Scientist: The surface this binder covers is largely helical, with hydrophobic patches among acidic and basic side chains. It belongs to a HigA family addiction module antidote protein from Oscillatoriaceae.

The target sequence is: MSVSQLRLLPVHPGEVLFEDFLKPTNMSAKELAAALKVSDGEIAAIINGEGGIEANIALRLARFFGTSEEVWMNLQSRYELEVAKDSLKEAIEREVVPFKT

The starting binder, an 89-residue minibinder, is: SEEEIRRFRRVLLLAYFFEYIAQLPKEPTEANVAIHKSARESMKDFLKYLENMDEEELSEEDKRVIKILRENIKEIEELLKKLKEKLKQ

Structure prediction before any mutation:
Amino acid sequence: MSVSQLRLLPVHPGEVLFEDFLKPTNMSAKELAAALKVSDGEIAAIINGEGGIEANIALRLARFFGTSEEVWMNLQSRYELEVAKDSLKEAIEREVVPFKT
Amino acid sequence: SEEEIRRFRRVLLLAYFFEYIAQLPKEPTEANVAIHKSARESMKDFLKYLENMDEEELSEEDKRVIKILRENIKEIEELLKKLKEKLKQ
Repeated sequence: MSVSQLRLLPVHPGEVLFEDFLKPTNMSAKELAAALKVSDGEIAAIINGEGGIEANIALRLARFFGTSEEVWMNLQSRYELEVAKDSLKEAIEREVVPFKT
Repeated sequence: SEEEIRRFRRVLLLAYFFEYIAQLPKEPTEANVAIHKSARESMKDFLKYLENMDEEELSEEDKRVIKILRENIKEIEELLKKLKEKLKQ
């Protein structure tokens, strides 16, 4: 599979959090929630791909892991666009005329 | 495999678009060494996958990603060396 085909596969930021941060460190979602001082349900929803990363969680993750604050918000924003493109692009192209004239 | 493809997609996203190395935690702990090692192995696996493709099938974007992965792997090896040295102190 080429890079261009891989780019079409949306990545939920919760997948990055779980696979690239929690799994390598043997940290559970519950342990993360306790460390961030947020509810277990909120972290579980993010990891399961059922909820997004919002600013509060992004700030807490940046503090806890030492990432930038922006990376989590940017992962979330990209995910939302990629998913929306898959479902809405044809309708938008049909309904909305580009501003140029 | 599907799991391997998803792992490669994450590496592509983080390395190509999000300065993956800059986002890795810098405190010298065993946990942070594990995060760095996980990133290194995923980058190496993706690089190996791309390098095993026929060169005539590689797009210019594929070639740019290969270059980025090689550079990132060198950088993460240096960071791992530093983290492990500090952890022994």

Colleague: Every structure and binding change here comes from computational prediction, with nothing measured in the lab. Each design is compared with the baseline, the best binder so far.

Scientist: The binder's Arg10 forms salt bridges with target Glu15 and Asp20, and its Asp62 hydrogen-bonds to the backbone of target Val3. Do R10F and D62S leave predicted affinity intact?

Colleague: No, predicted affinity drops sharply. Phe10 lies against target Val16 and Asp20 but cannot pair with their neighborhood's negative charges, and Ser62 only grazes Val3. The lost salt bridges are a plausible cause, though the substitutions aren't separated.

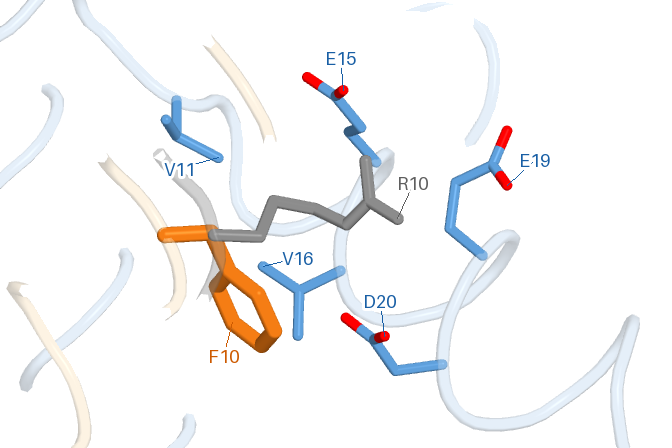
R10F near target Glu15, Val16 and Asp20, with the old side chain gray, the new one orange and target residues blue. These views use one predicted model apiece and draw its polar contacts as dashes; the text goes by what most predictions agree on, which may be fewer bonds.

Scientist: The binder's Gln23 hydrogen-bonds to target Ser68 and touches Val71. How does Q23W look for binding, together with D62L beside target Val3?

Colleague: Unremarkable, with predicted binding about unchanged. Trp23 spreads over target Val16, Phe21, Thr67 and Val71, while Leu62 meets Ser2 and Val3. Added packing may offset the lost hydrogen bonds. The starting binder remains the baseline.

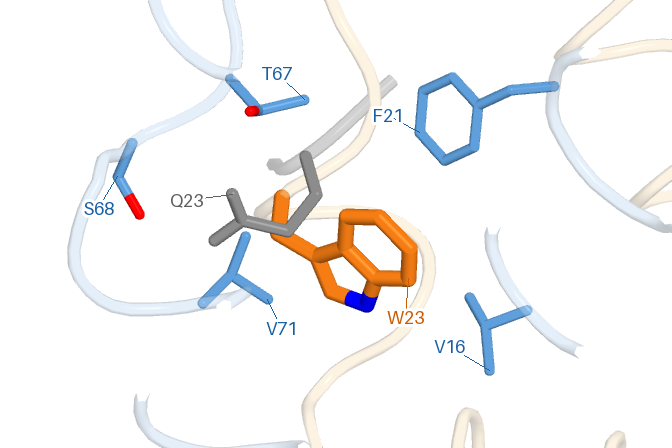
Q23W among target Val16, Phe21, Thr67, Ser68 and Val71.

Scientist: The binder's Ile35 rests on target Phe21 and Thr25, and its Glu61 pairs with target Arg7. Do I35T and E61R make it stickier?

Colleague: No, far less sticky in the model. The pose shifts, Thr35 has no stable contact, and Arg61 pairs with target Asp20 instead. Shrinking a hydrophobic side chain and reversing a charge could each unsettle the original fit.

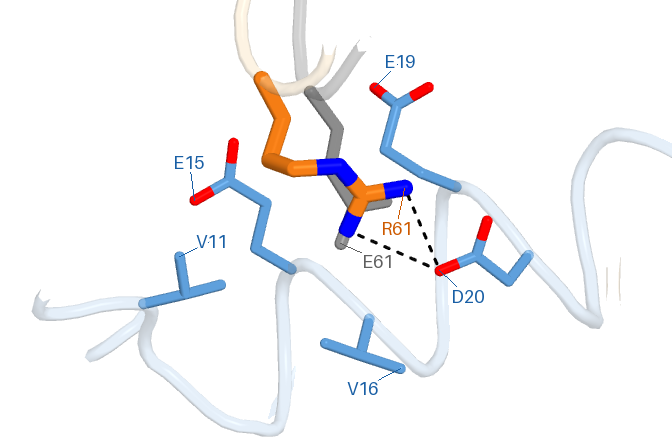
E61R with target Val11, Glu15 and Asp20, the old binder overlaid on the new pose.

Scientist: Neither Tyr16 nor Asn52 of the binder touches the target consistently. Do Y16E and N52D leave affinity intact?

Colleague: Predicted affinity actually increases, and this design becomes the baseline. Glu16 forms a salt bridge with target Arg7, while Asp52 stays out of contact. The charge pairing is the likelier explanation, but neither substitution appears alone.

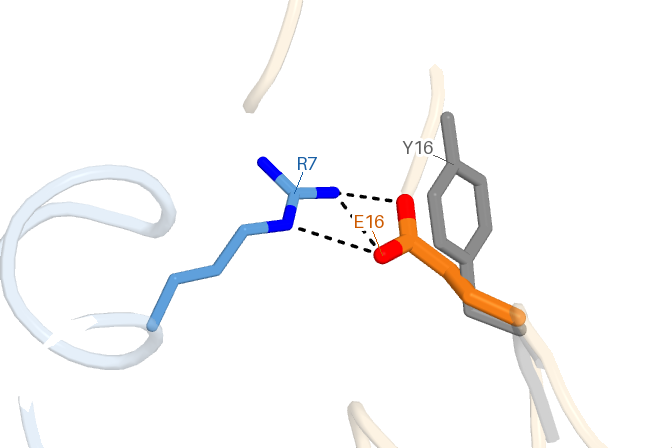
Y16E beside target Arg7.

Scientist: The binder's Leu12 sits against target Val3 and Leu6. How does L12M look?

Colleague: Very poor; predicted binding deteriorates greatly. Met12 keeps both partners and also reaches target Arg7, so the contacts don't explain the loss. Perhaps branched leucine fits better than flexible methionine.

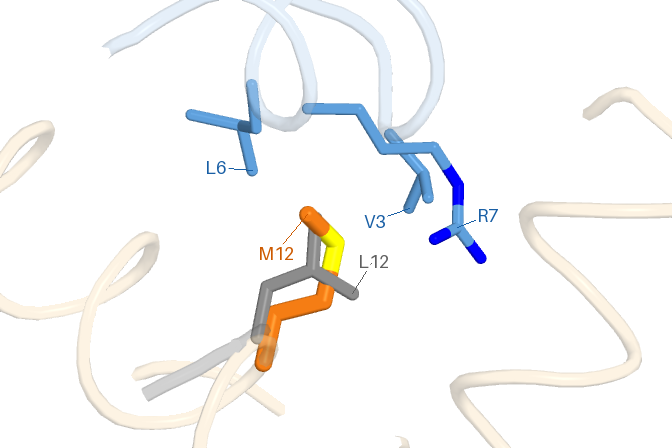
L12M beside target Val3, Leu6 and Arg7.

Scientist: The binder's Val65 also touches target Val3. Does V65I make it stickier?

Colleague: No, about equally sticky by prediction. Ile65 meets the same valine, so its extra carbon seems to add little. The baseline keeps Val65.

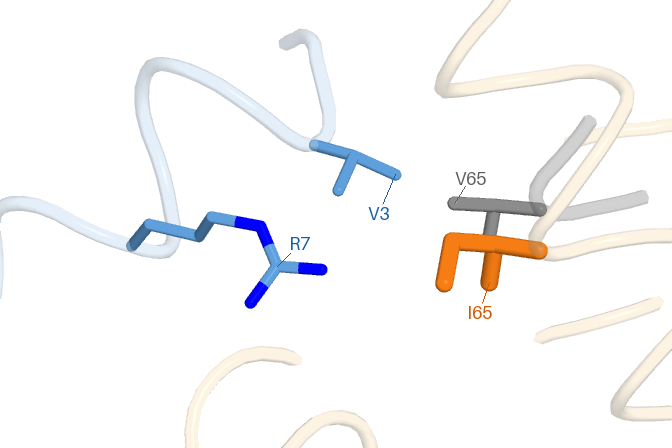
V65I near target Val3 and Arg7.

Scientist: In the baseline, the binder's Asp62 still hydrogen-bonds to the backbone of target Val3. Does D62N leave affinity intact?

Colleague: Predicted affinity actually rises, making this the new baseline. Asn62 trades that hydrogen bond for packing against Val3, and elsewhere the binder's Pro25 gains contact with target Phe21, Phe65 and Thr67. A neutral amide may sit more comfortably than a carboxylate beside that hydrophobic valine.

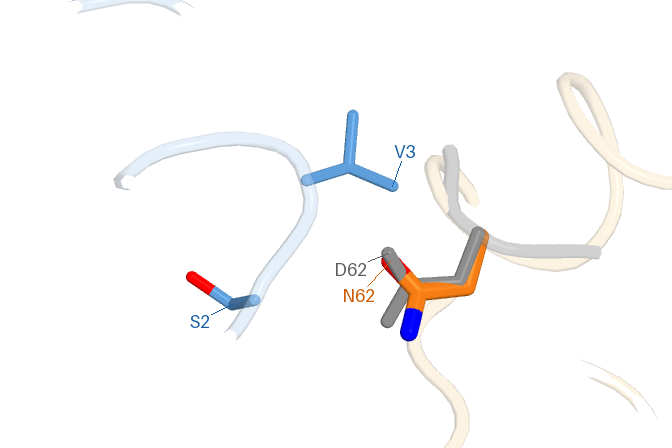
D62N beside target Ser2 and Val3.

Scientist: The binder's Ser38 touches target Pro24. How does S38H look for binding?

Colleague: Unremarkable, with little predicted change. His38 hydrogen-bonds to target Asp20 and the Glu19 backbone, but the binder's Ala34 loses contact with Pro24. The new bonds may merely replace bonds to water. Ser38 stays.

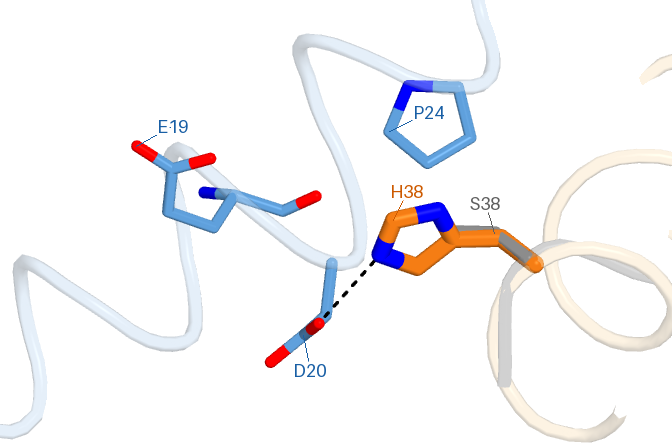
S38H near target Glu19, Asp20 and Pro24.

Scientist: The binder's Gln23 now hydrogen-bonds to target Ser68 and the Val71 backbone. Does Q23R, combined with S38H beside target Pro24, make it stickier?

Colleague: No, less sticky in the prediction. His38 makes the same bonds as before, while Arg23 finds no lasting partner. Since S38H alone is neutral, Q23R is the likely cause, presumably by undoing the loop's hydrogen bonds.

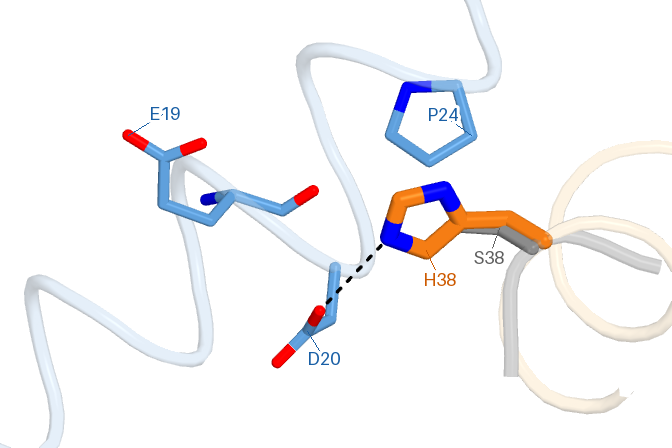
S38H with target Glu19, Asp20 and Pro24.

Scientist: The binder's Tyr49 hydrogen-bonds to the backbone of target Met1, and its Asn62 lies against target Val3. Do Y49L and N62D leave affinity intact?

Colleague: No, predicted affinity drops. Leu49, lacking a hydroxyl, only brushes Met1, and Asp62 returns to its backbone bond with Val3. Undoing the favorable D62N could account for the loss, so the cost of Y49L is uncertain.

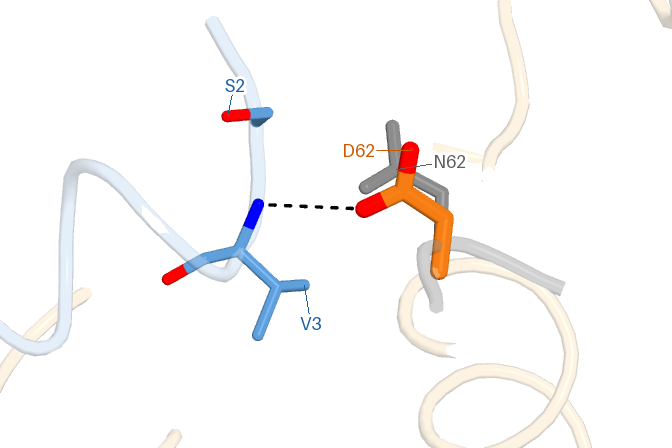
N62D beside target Ser2 and Val3.

Scientist: The binder's Tyr20, in a loop, rests on target Val71. How does Y20L look?

Colleague: Poor; modelled binding weakens. Leu20 makes no steady contact, and the binder's Leu14 comes away from target Val16. Leucine is hydrophobic but probably lacks the ring's reach.

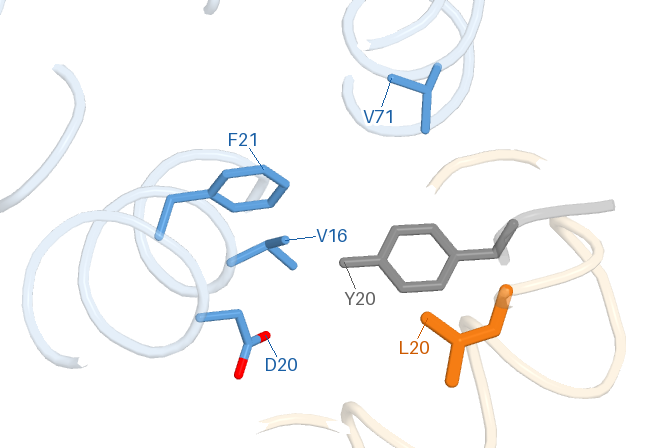
Y20L near target Val16, Asp20, Phe21 and Val71.

Scientist: The binder's Tyr20 and Gln23 both touch target Val71, with Gln23 also bonding to Ser68. Do Y20L and Q23R together make it stickier?

Colleague: No, it is predicted to be less sticky. Leu20 again loses contact, Arg23 only skims target Thr67 and Ser68, and the binder's Leu24 and Pro25 leave target Phe21. The loop appears to loosen, with neither substitution compensating for the other.

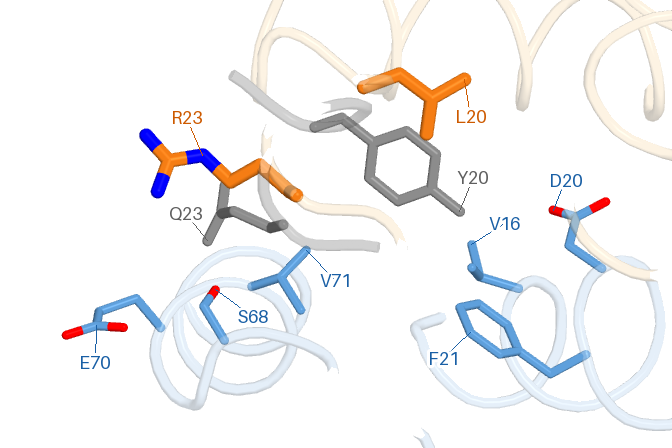
Q23R and Y20L near target Phe21, Ser68 and Val71.

Scientist: The binder's Asn32 makes only glancing contact with target Phe65. Does N32H leave affinity intact?

Colleague: No, computed affinity falls. His32 gains a hydrogen bond to the Phe65 backbone, but the binder's Leu13 and Leu14 lose their packing on target Arg78 and Val16, respectively. A bond at the edge may come at the expense of the central fit.

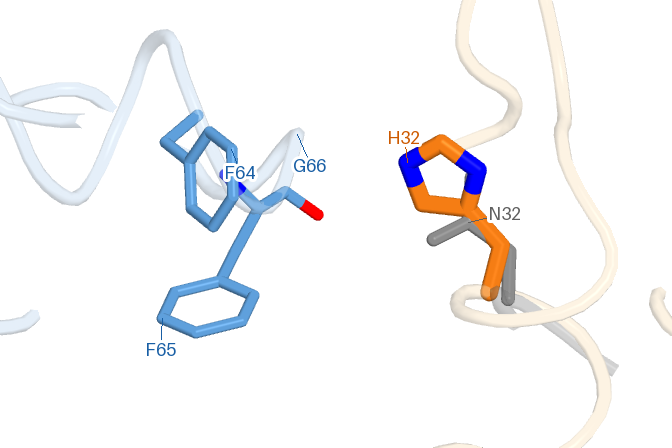
N32H beside target Phe64, Phe65 and Gly66.

Scientist: The binder's Phe17 lies against target Asn74 and Leu75. How does F17Y look for binding?

Colleague: Poor, with weaker binding predicted. Tyr17 touches target Arg78 instead, and the binder's Tyr20 loses target Val71. The added hydroxyl may be unwelcome beside Leu75, displacing the ring and disturbing the loop.

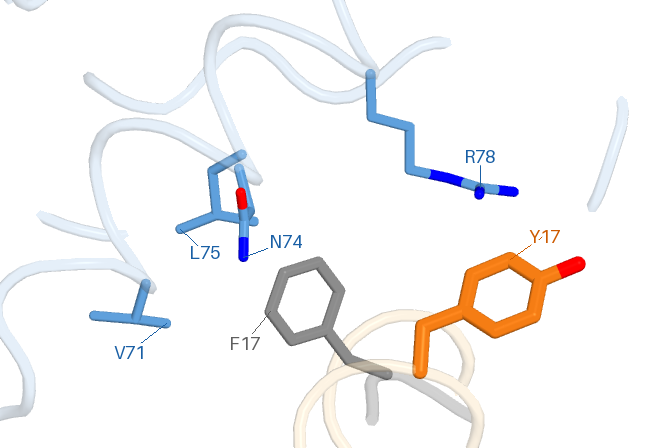
F17Y near target Val71, Asn74, Leu75 and Arg78.

Scientist: The binder's Arg9 hydrogen-bonds to the backbone of target Leu6 and Leu9, and its Leu12 covers target Val3 and Leu6. Do R9Y and L12K make it stickier?

Colleague: No, much less sticky in the model. Tyr9 retains only target Val11, Lys12 has no stable contact, and the binder's Glu16 loses its salt bridge to target Arg7. Losing the backbone bonds and putting a charge on a hydrophobic patch could both contribute.

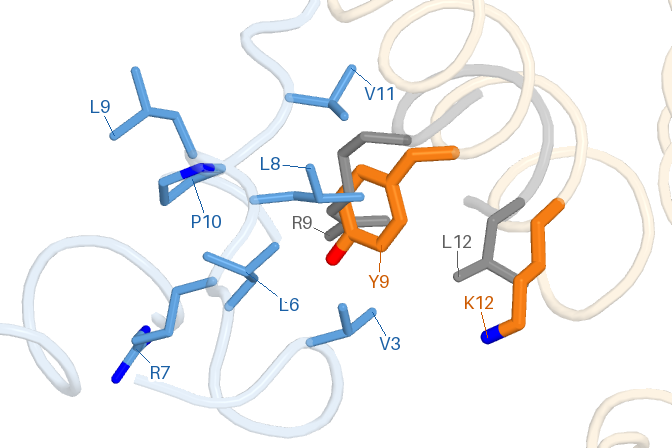
R9Y and L12K beside the target stretch from Val3 to Val11.

Scientist: The binder's Lys84, in its third helix, has no steady target contact. Does K84E leave affinity intact?

Colleague: Yes, predicted affinity is intact. Glu84 is also out of contact, probably too distant for the charge reversal to matter. The baseline keeps Lys84.

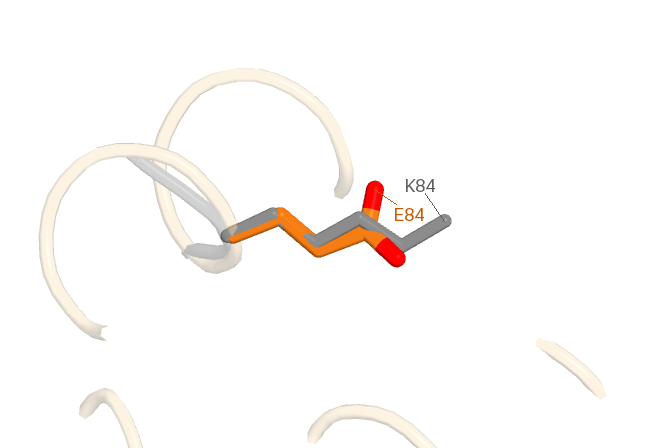
K84E, with no target residue close enough to be drawn.

Scientist: The binder's Phe17 meets target Asn74 and Leu75, and its Tyr20 meets target Val71. How do F17Y and Y20L look together?

Colleague: Poor; predicted binding deteriorates, as with each alone. Tyr17 again moves to target Arg78, Leu20 loses contact, and the binder's Gln23 gives up its backbone bond with target Ser68. The original rings seem to help position this loop.

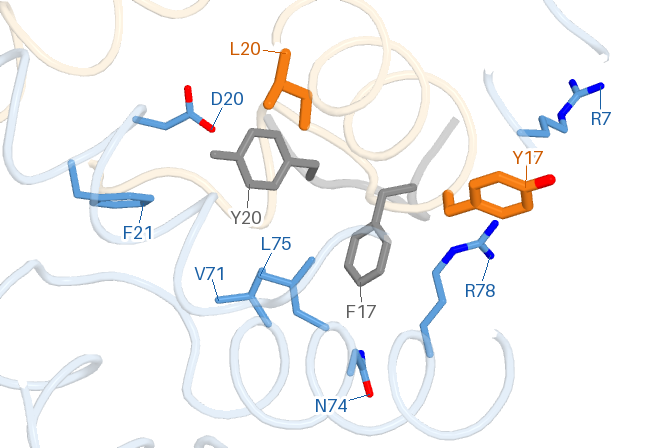
F17Y and Y20L near target Val71, Asn74, Leu75 and Arg78.

Scientist: Which design is best overall?

Colleague: The one carrying Y16E, N52D and D62N. It is predicted to bind better than the starting binder, and its modelled interface is confident.

Its sequence is: SEEEIRRFRRVLLLAEFFEYIAQLPKEPTEANVAIHKSARESMKDFLKYLEDMDEEELSEENKRVIKILRENIKEIEELLKKLKEKLKQ

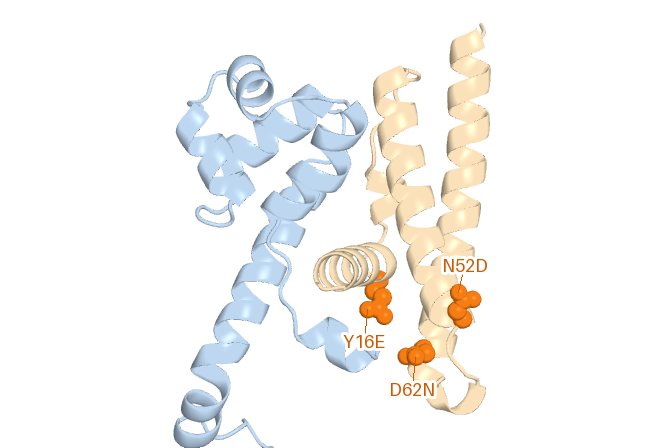
The final complex, with the target pale blue, the binder pale orange and side chains that differ from the start as orange spheres.

Scientist: So what does this target want from a binder?

Colleague: Along the binder's first helix, the predictions favor Arg9 bonding to the target backbone, Arg10 facing target Glu15 and Asp20, and leucine at position 12 over target Val3 and Leu6. They favor acids at binder positions 16 and 61 for target Arg7, and hydrophobic Ile35 against target Phe21. Of these, only position 12 is tested alone.

In the binder's loop, they favor Phe17 against target Leu75, Tyr20 against target Val71, and Gln23 bonding to target Ser68, though tryptophan there is tolerated alongside D62L. Beside target Val3, neutral Asn62 is preferred to aspartate.

The predictions argue against methionine or lysine at binder position 12, tyrosine at 17, leucine at 20, arginine at 23 and histidine at 32. An added contact is no guarantee of progress: the favored designs keep the central packing and charge pairing in place.